# Nanobody variants against a DUF2384 domain-containing protein

The target is a DUF2384 domain-containing protein from Acetobacteraceae.

Target sequence: MLTGEVFAHRLGLTVSALHDLEQAHAVLVLPGSAPREARYPVWQIDATGQPLPVLSTLFDALGDSGWTIYRFLMQSHPELAGQTALEALRDGRASLVVRLAHSIAEGTFA

Starting nanobody, numbered sequentially along the chain: QVQLQESGGGLVQAGGSLRLSCAASGGKRRLKAMGWFRQAPGKEREFVAASNRSDGSTYYADSVRGRFTISRDNAKNTVYLEMNSLKPEDTAVYYCAASLISFESYFLKRWFRFWGQGTQVTVSS

Predicted structure:
Amino acid sequence: MLTGEVFAHRLGLTVSALHDLEQAHAVLVLPGSAPREARYPVWQIDATGQPLPVLSTLFDALGDSGWTIYRFLMQSHPELAGQTALEALRDGRASLVVRLAHSIAEGTFA
Amino acid sequence: QVQLQESGGGLVQAGGSLRLSCAASGGKRRLKAMGWFRQAPGKEREFVAASNRSDGSTYYADSVRGRFTISRDNAKNTVYLEMNSLKPEDTAVYYCAASLISFESYFLKRWFRFWGQGTQVTVSS
């Protein structure tokens, strides 16, 4: 977990550019009690040096809470052969992870 | 997803002018920057120009400064590239690109997440 200043530097961005990504749901931020206490998981940075491309899709499906996205990613899912969603993403199974997120979101409707 | 559609490419004689257009559609996210890259045969894709949504600031590669002008219509999510005094070395496929962050340096092309298919510009001597 990194602070916003350290995380922005890791990405090669200003803090202002990082906030643009936050507003677009293109980065996972875990809010604290104050803005400086917000934390950024370093594991969301992929091999290209960018946050996981799937994040905006996950926010669209599961809602705007960073903690909800965090729990979804760290949780094991039977639909993923017991892998966490993060492990499945690293294995190149982004389409399956996205389908799972939509299925969870639509569970009360279907 | 965001889709970028270029138009306006073609064949032109040296010293001539062309205007490229790129319209963005789809996607839920506001595009903070739009711009142009180009790729000549046997070369790497290079930055040409970019424009930021928020303050209208513009950036140009040194090779095109003074000859090319980027402009933007935020209501239409469209960016334009006016290319004047064209040279044979401007011959390339021109790609529209867009980003979720404001552009502050043209060397940060990895932050342009969305790309068009490209449009050919050929400048004959």

All structures here are models of the target–binder complex, and every binding outcome is predicted from them rather than measured.

## S102->T and R110->K

In the binder's CDR3, the S102 backbone hydrogen-bonds to target D20, while R110 bonds to the target's L11 backbone and, through its own backbone, to Q50. Swapping both is predicted to improve binding, and this variant becomes the parent, the design on which further swaps are made.

T102 adds a second hydrogen bond to D20. K110 gives up L11 but keeps the Q50 bond and lies against that residue. Binder R29 and Y106 also gain packing with target S56 and T14, respectively. Either swap could be responsible.

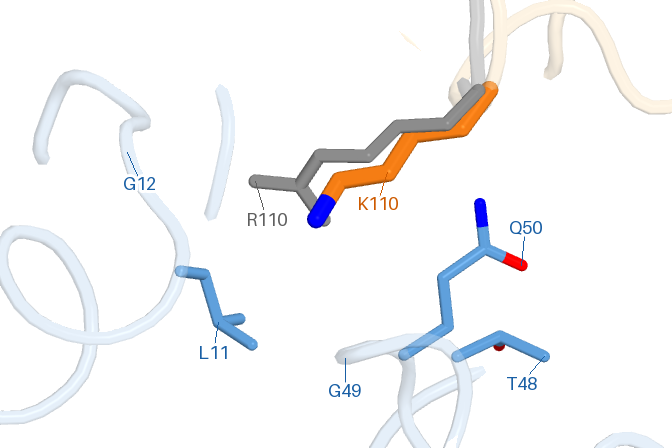
R110->K near target L11, T48 and Q50, with the old side chain gray, the new one orange and target residues blue. Here and below, any dashes link polar atoms that lie close in one sampled model; the text follows the consensus of the predictions, so the two can differ.

## L100->R

L100 in CDR3 rests against target A24. Arginine here is predicted to weaken binding greatly, and the parent is kept. No reliable complex emerges; a long, charged side chain probably fits poorly against alanine's small nonpolar surface.

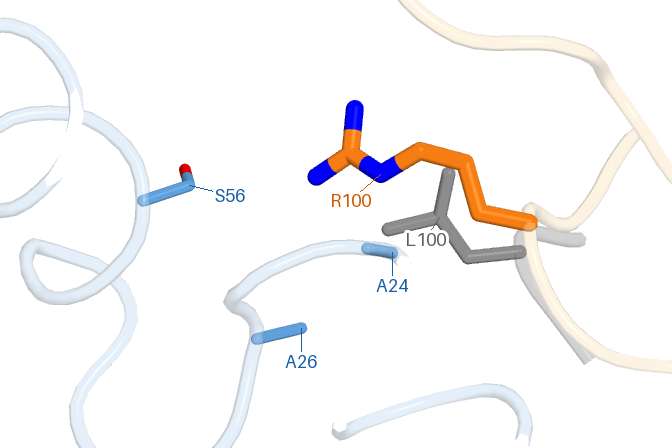
L100->R overlaid on the parent's pose, near target A24, A26 and S56.

## R29->I, I101->R and R113->K

R29 in CDR1 packs against target A24 and S56, hydrogen-bonds to their backbones and forms a salt bridge with D60. In CDR3, I101 contacts target L13, A17, D20 and L21, while R113 grazes A26 and S56.

The combination is predicted to impair binding severely and is dropped. Its placement is uncertain. Removing the salt bridge and pushing charge into a largely hydrophobic patch are both plausible causes.

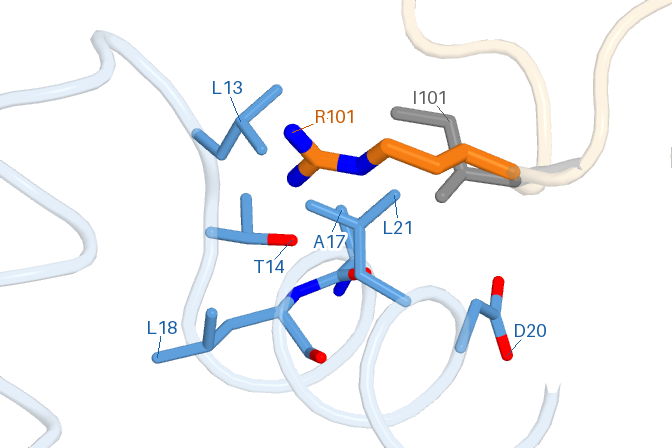
I101->R overlaid on the parent's pose, near target L13, A17, D20 and L21.

## K32->R, L108->K and K109->E

K32 in CDR1 lies against target D20 and forms a salt bridge with it; L108 and K109 in CDR3 make no consistent target contact. Together these swaps are predicted to strengthen binding, giving a new parent.

R32 retains the D20 contacts and adds a hydrogen bond to target Q23, although binder Y106 loses its packing with T14. K108 and E109 remain off the interface. Arginine's extra hydrogen-bond donors may explain the gain, but the swaps are not separated.

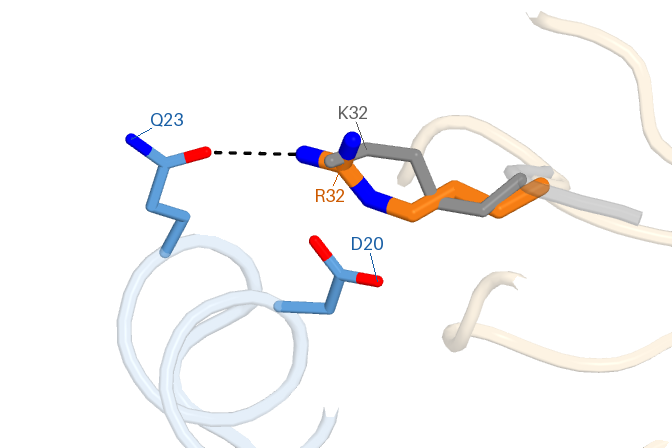
K32->R beside target D20 and Q23.

## E104->Y and R113->L

E104 in CDR3 only brushes target T14 and S16. In the current parent, R113 hydrogen-bonds to target S56 and the P53 backbone. A large loss of binding is predicted for the pair, so the parent stands. The binder finds no dependable position. Leucine cannot make arginine's side-chain bonds, though the tyrosine may also contribute.

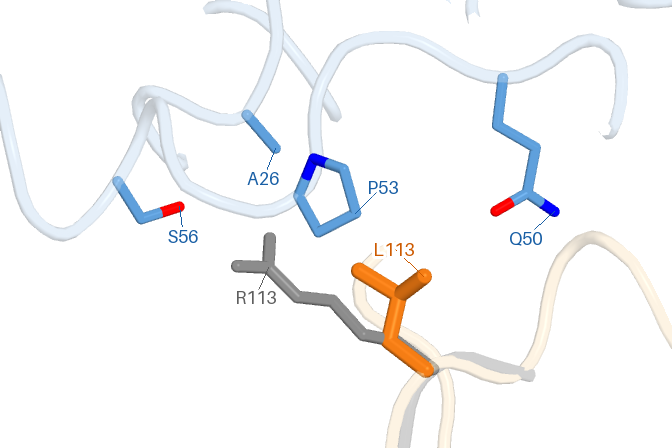
R113->L overlaid on the parent's pose, near target A26, P53 and S56.

## R32->A and R113->F

Binder R32 engages target D20 and Q23, and R113 bonds to P53 and S56. This variant is predicted to weaken binding sharply and is set aside. The model settles on no clear arrangement, perhaps because two polar anchors disappear at once.

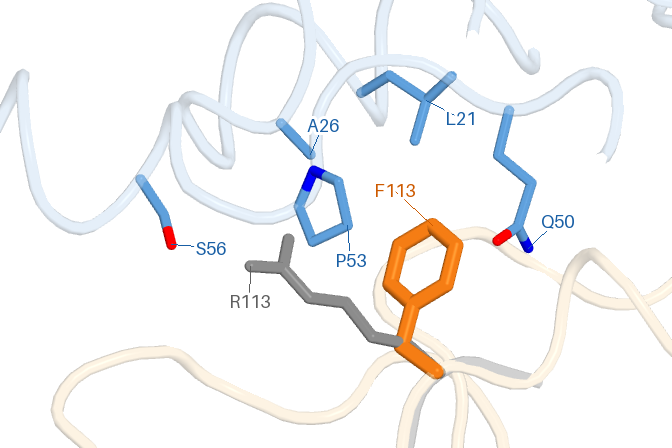
R113->F near target L21, A26, P53 and S56.

## R29->Y and R32->K

These CDR1 arginines form the salt bridges to target D60 and D20, respectively. Replacing both is predicted to impair binding, leaving the parent in place.

Y29 lies along target Q23, A24 and H25 and hydrogen-bonds to H25, but loses S56 and D60. K32 keeps the D20 salt bridge without the Q23 bond. The new aromatic contacts apparently do not make up for these losses.

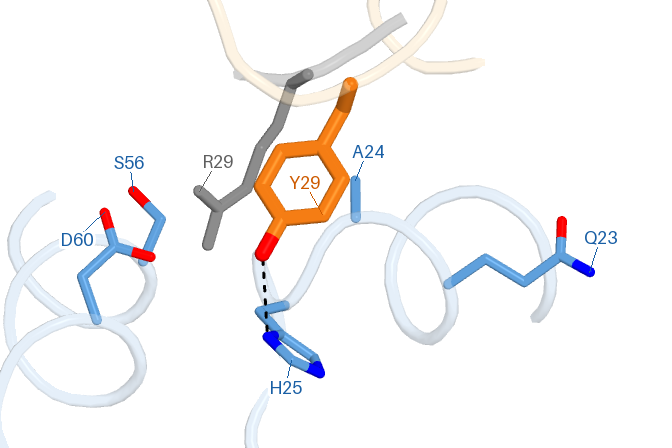
R29->Y among target Q23, A24, H25, S56 and D60.

## R29->H, K110->L and R113->V

Binder R29 contacts target A24, S56 and D60, K110 contacts Q50, and R113 bonds to P53 and S56. The three swaps are predicted to weaken binding drastically and are not retained. No trustworthy complex is obtained. Shortening three basic side chains likely costs both reach and charge.

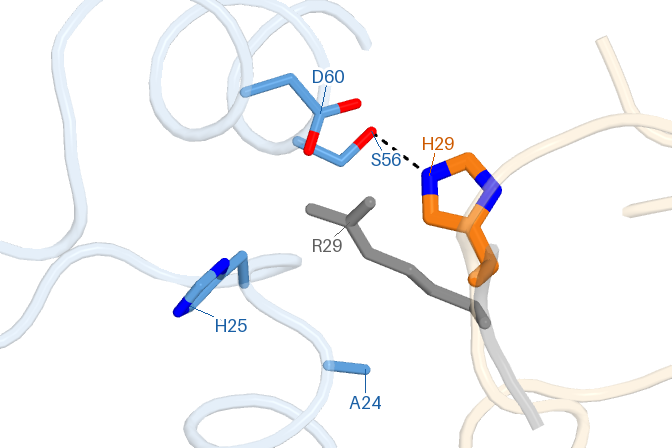
R29->H near target A24, H25, S56 and D60.

## F107->L

F107 in CDR3 has no persistent contact with the target. Leucine here is predicted to improve binding and is carried into the next parent.

L107 merely grazes target L13, but neighboring Y106 now packs against L13 and hydrogen-bonds to T14, including its backbone. Binder I101 loses contact with D20. The benefit seems indirect: a smaller residue may let the loop seat its tyrosine better.

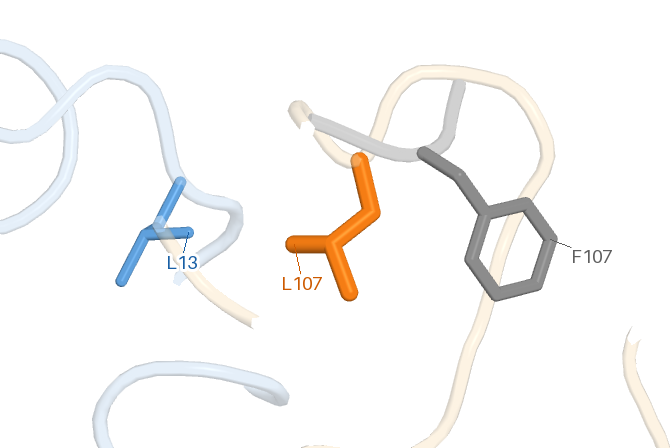
F107->L beside target L13.

## R32->V

Binder R32 now contacts target D20 through packing, a salt bridge and a bond to its backbone, and also bonds to Q23. Valine is predicted to impair binding greatly and is discarded.

V32 makes no lasting target contact, and binder Y106 loses its bond to the T14 backbone. I101 regains D20, but this single swap suggests that position 32 needs length and polar character.

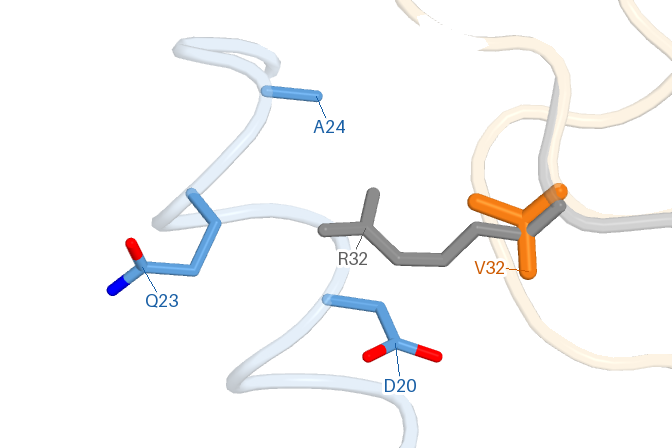
R32->V near target D20, Q23 and A24.

## R32->H and Y106->H

Binder R32 holds target D20 and Q23, while Y106 lies against L13 and T14 and bonds to the latter. With two histidines, predicted binding is much weaker, and the parent is unchanged.

H32 only packs against D20, and H106 loses steady contact. Histidine, shorter and mostly neutral, seems to reproduce neither the salt bridge nor tyrosine's reach.

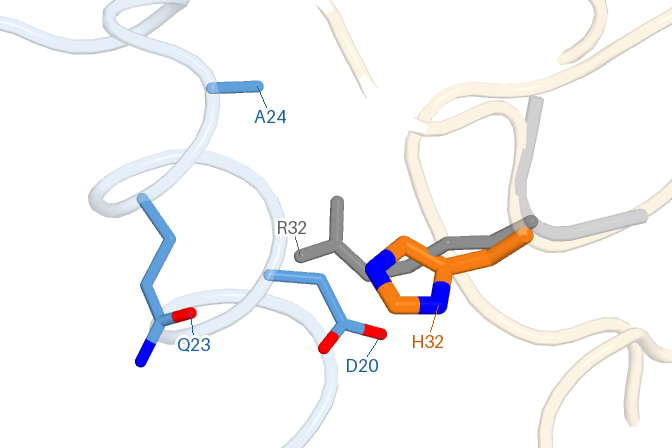
R32->H near target D20, Q23 and A24.

## L100->S and R113->Q

Binder L100 covers target A24, and R113 bonds to P53 and S56. These swaps are predicted to weaken binding substantially and go no further.

S100 only skims target D20 and A24, and Q113 skims L21. Binder R29, Y106 and K110 lose bonds to the backbones of A24, T14 and T48, respectively, though R29 gains one to S56. The smaller side chains may loosen the wider interface.

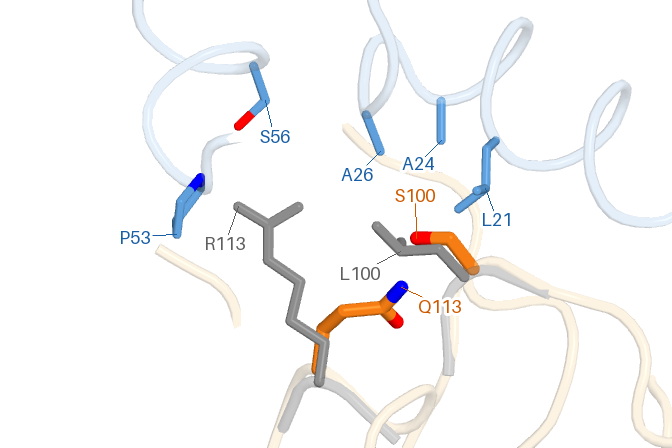
L100->S and R113->Q near target L21, A24, P53 and S56.

## R29->Y, T102->S and Y106->S

Binder R29 reaches target A24, S56 and D60, T102 bonds to D20, and Y106 engages L13 and T14. The variant is predicted to impair binding heavily, so the parent remains.

Y29 packs against target A24, H25 and S56 and bonds to H25, while binder K28 takes over the D60 salt bridge. S102 keeps only its backbone bond, S106 disengages, and K110 loses T48. The replacement salt bridge appears insufficient to offset so many losses.

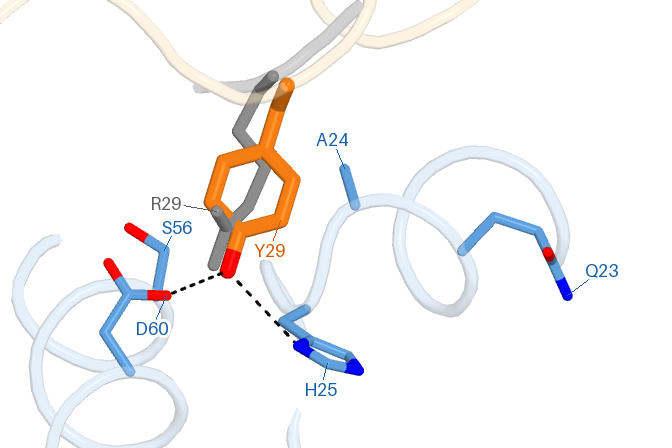
R29->Y near target A24, H25, S56 and D60.

## K28->N

K28 in CDR1 makes only glancing contact with target D60. Asparagine is predicted to weaken binding considerably and is not adopted.

N28 remains just as marginal, yet binder Y106 loses its L13 packing and its bond to the T14 backbone, and K110 loses T48. Reduced attraction to D60 may matter, but the local contacts do not explain so large an effect.

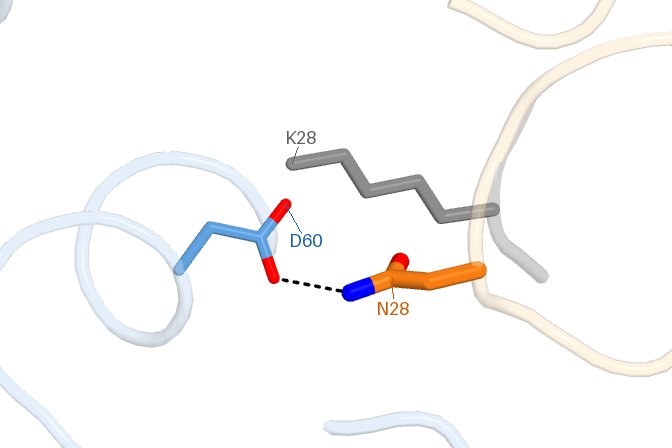
K28->N beside target D60.

## K110->R and R113->D

Binder K110 contacts target Q50 and bonds to the T48 backbone; R113 bonds to P53 and S56. The prediction is a severe impairment of binding, and the parent is retained.

The complex is poorly defined. Since the starting design accommodates R110, suspicion falls more on aspartate, which cannot donate hydrogen bonds to a backbone carbonyl.

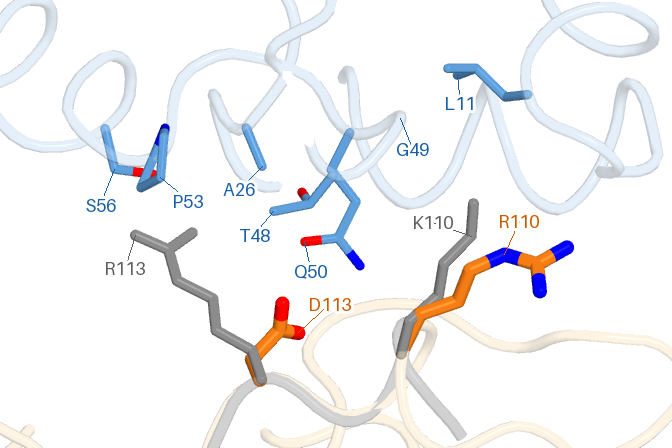
K110->R and R113->D overlaid on the parent's pose, near target T48, Q50, P53 and S56.

## K28->R, R32->K and I101->L

Binder K28 brushes target D60, R32 binds D20 and Q23, and I101 sits against L13, A17 and L21. Although conservative, these swaps are predicted to weaken binding greatly and are dropped.

R28 gains a salt bridge with D60, and L101 keeps the same hydrophobic partners. However, K32 retains only its packing and salt bridge with D20, binder T102 loses its D20 bonds, and Y106 loses the T14 backbone. The depleted network around D20 may outweigh the added salt bridge.

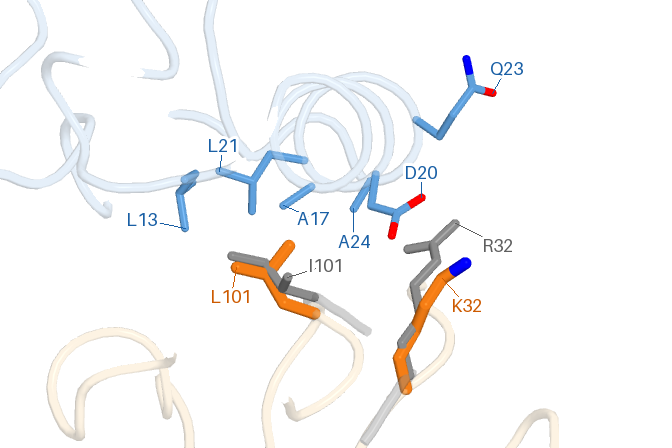
I101->L and R32->K near target L13, A17, D20, L21 and Q23.

## R32->Y

Binder R32 supplies a salt bridge to target D20 and hydrogen bonds to D20 and Q23. Tyrosine is predicted to impair binding markedly, and the parent is kept.

Y32 offers only packing against D20. Binder I101 regains D20 but loses L13, while L100 loses A24 and K110 loses T48. Bulk apparently cannot substitute for charge and hydrogen bonding here.

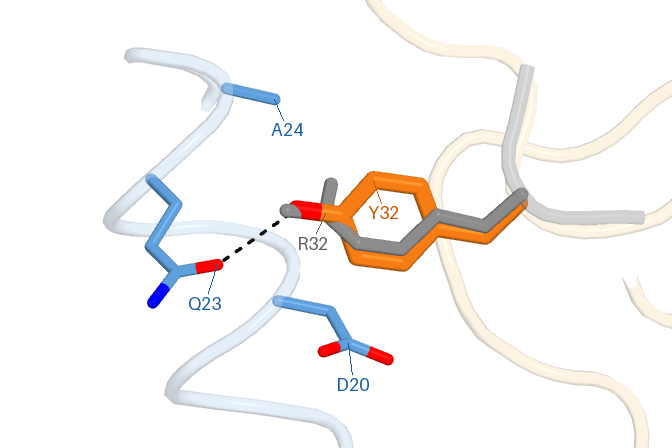
R32->Y near target D20, Q23 and A24.

## R29->K and R113->Y

Binder R29 engages target A24, S56 and D60, and R113 bonds to P53 and S56. This pair is predicted to weaken binding steeply and is abandoned. The binder cannot be placed with confidence. Lysine preserves charge but not arginine's spread of donors, and tyrosine removes a charge; either could matter.

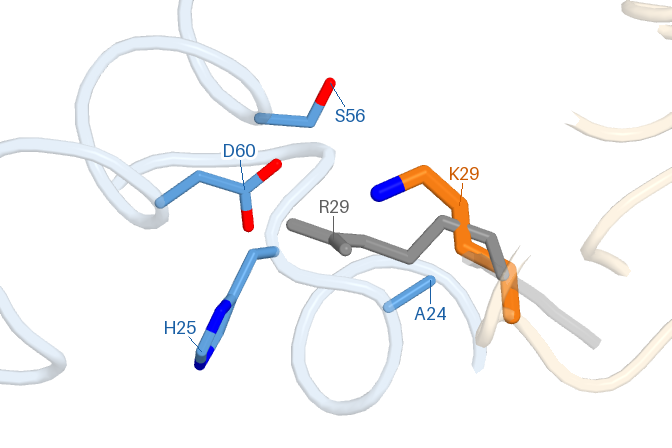
R29->K near target A24, H25, S56 and D60.

## Y106->L

Binder Y106 lies against target L13 and T14 and hydrogen-bonds to T14. Leucine is predicted to impair binding and is not carried forward.

L106 has no stable target contact. Binder E104 picks up a bond to T14, but K110 loses its T48 bond and Q50 packing. Tyrosine's ring and hydroxyl probably provide more than hydrophobicity alone.

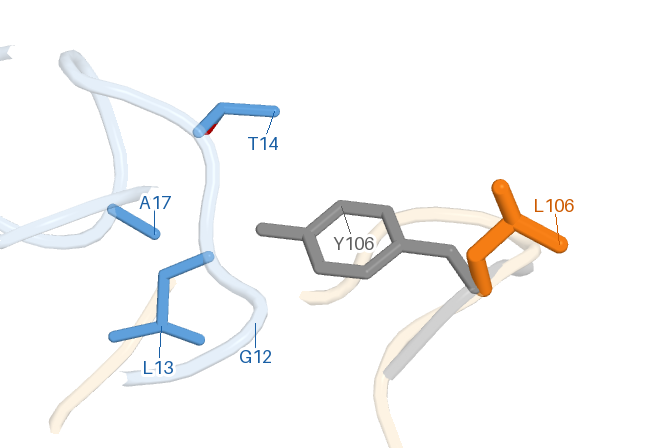
Y106->L near target G12, L13, T14 and A17.

## Final design and what the predictions favor

The best design is the parent established by F107->L, which also carries K32->R, S102->T, L108->K, K109->E and R110->K. It is predicted to bind far more strongly than the starting nanobody, with moderate confidence in the modeled interface.

Final sequence: QVQLQESGGGLVQAGGSLRLSCAASGGKRRLRAMGWFRQAPGKEREFVAASNRSDGSTYYADSVRGRFTISRDNAKNTVYLEMNSLKPEDTAVYYCAASLITFESYLKEKWFRFWGQGTQVTVSS

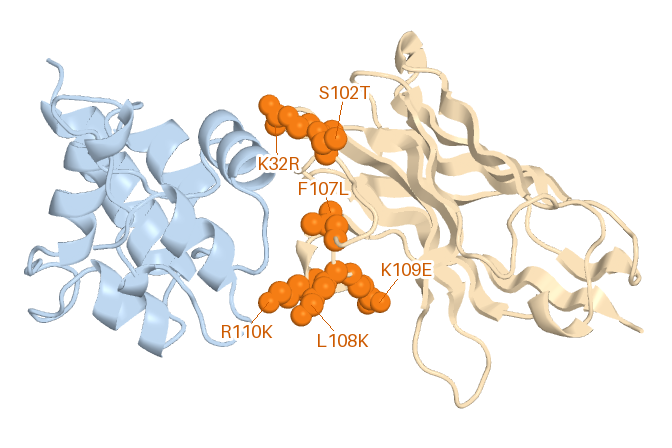
The final complex, with the target pale blue, the binder pale orange and side chains that differ from the start as orange spheres.

The predictions favor a hydrophobic core surrounded by long, basic side chains. Binder L100 covers target A24, I101 meets L13, A17 and L21, and the never-varied W111 contacts L11, L13, L21, Q50 and P51. Tyrosine at 106 engages L13 and T14, apparently helped by leucine at 107.

Around this core, arginine is favored at 32 for target D20 and Q23, at 29 for A24, S56 and D60, and at 113 for P53 and S56. Positions 29 and 113 are only changed alongside others, so their individual importance is inferred. Threonine at 102 and lysine at 110, introduced together, bond to D20 and the T48–Q50 loop, respectively.

The models argue against uncharged residues at 32, arginine at 100, leucine at 106 and asparagine at 28, and, less directly, against charge at 101 or trading away the arginines at 29 and 113.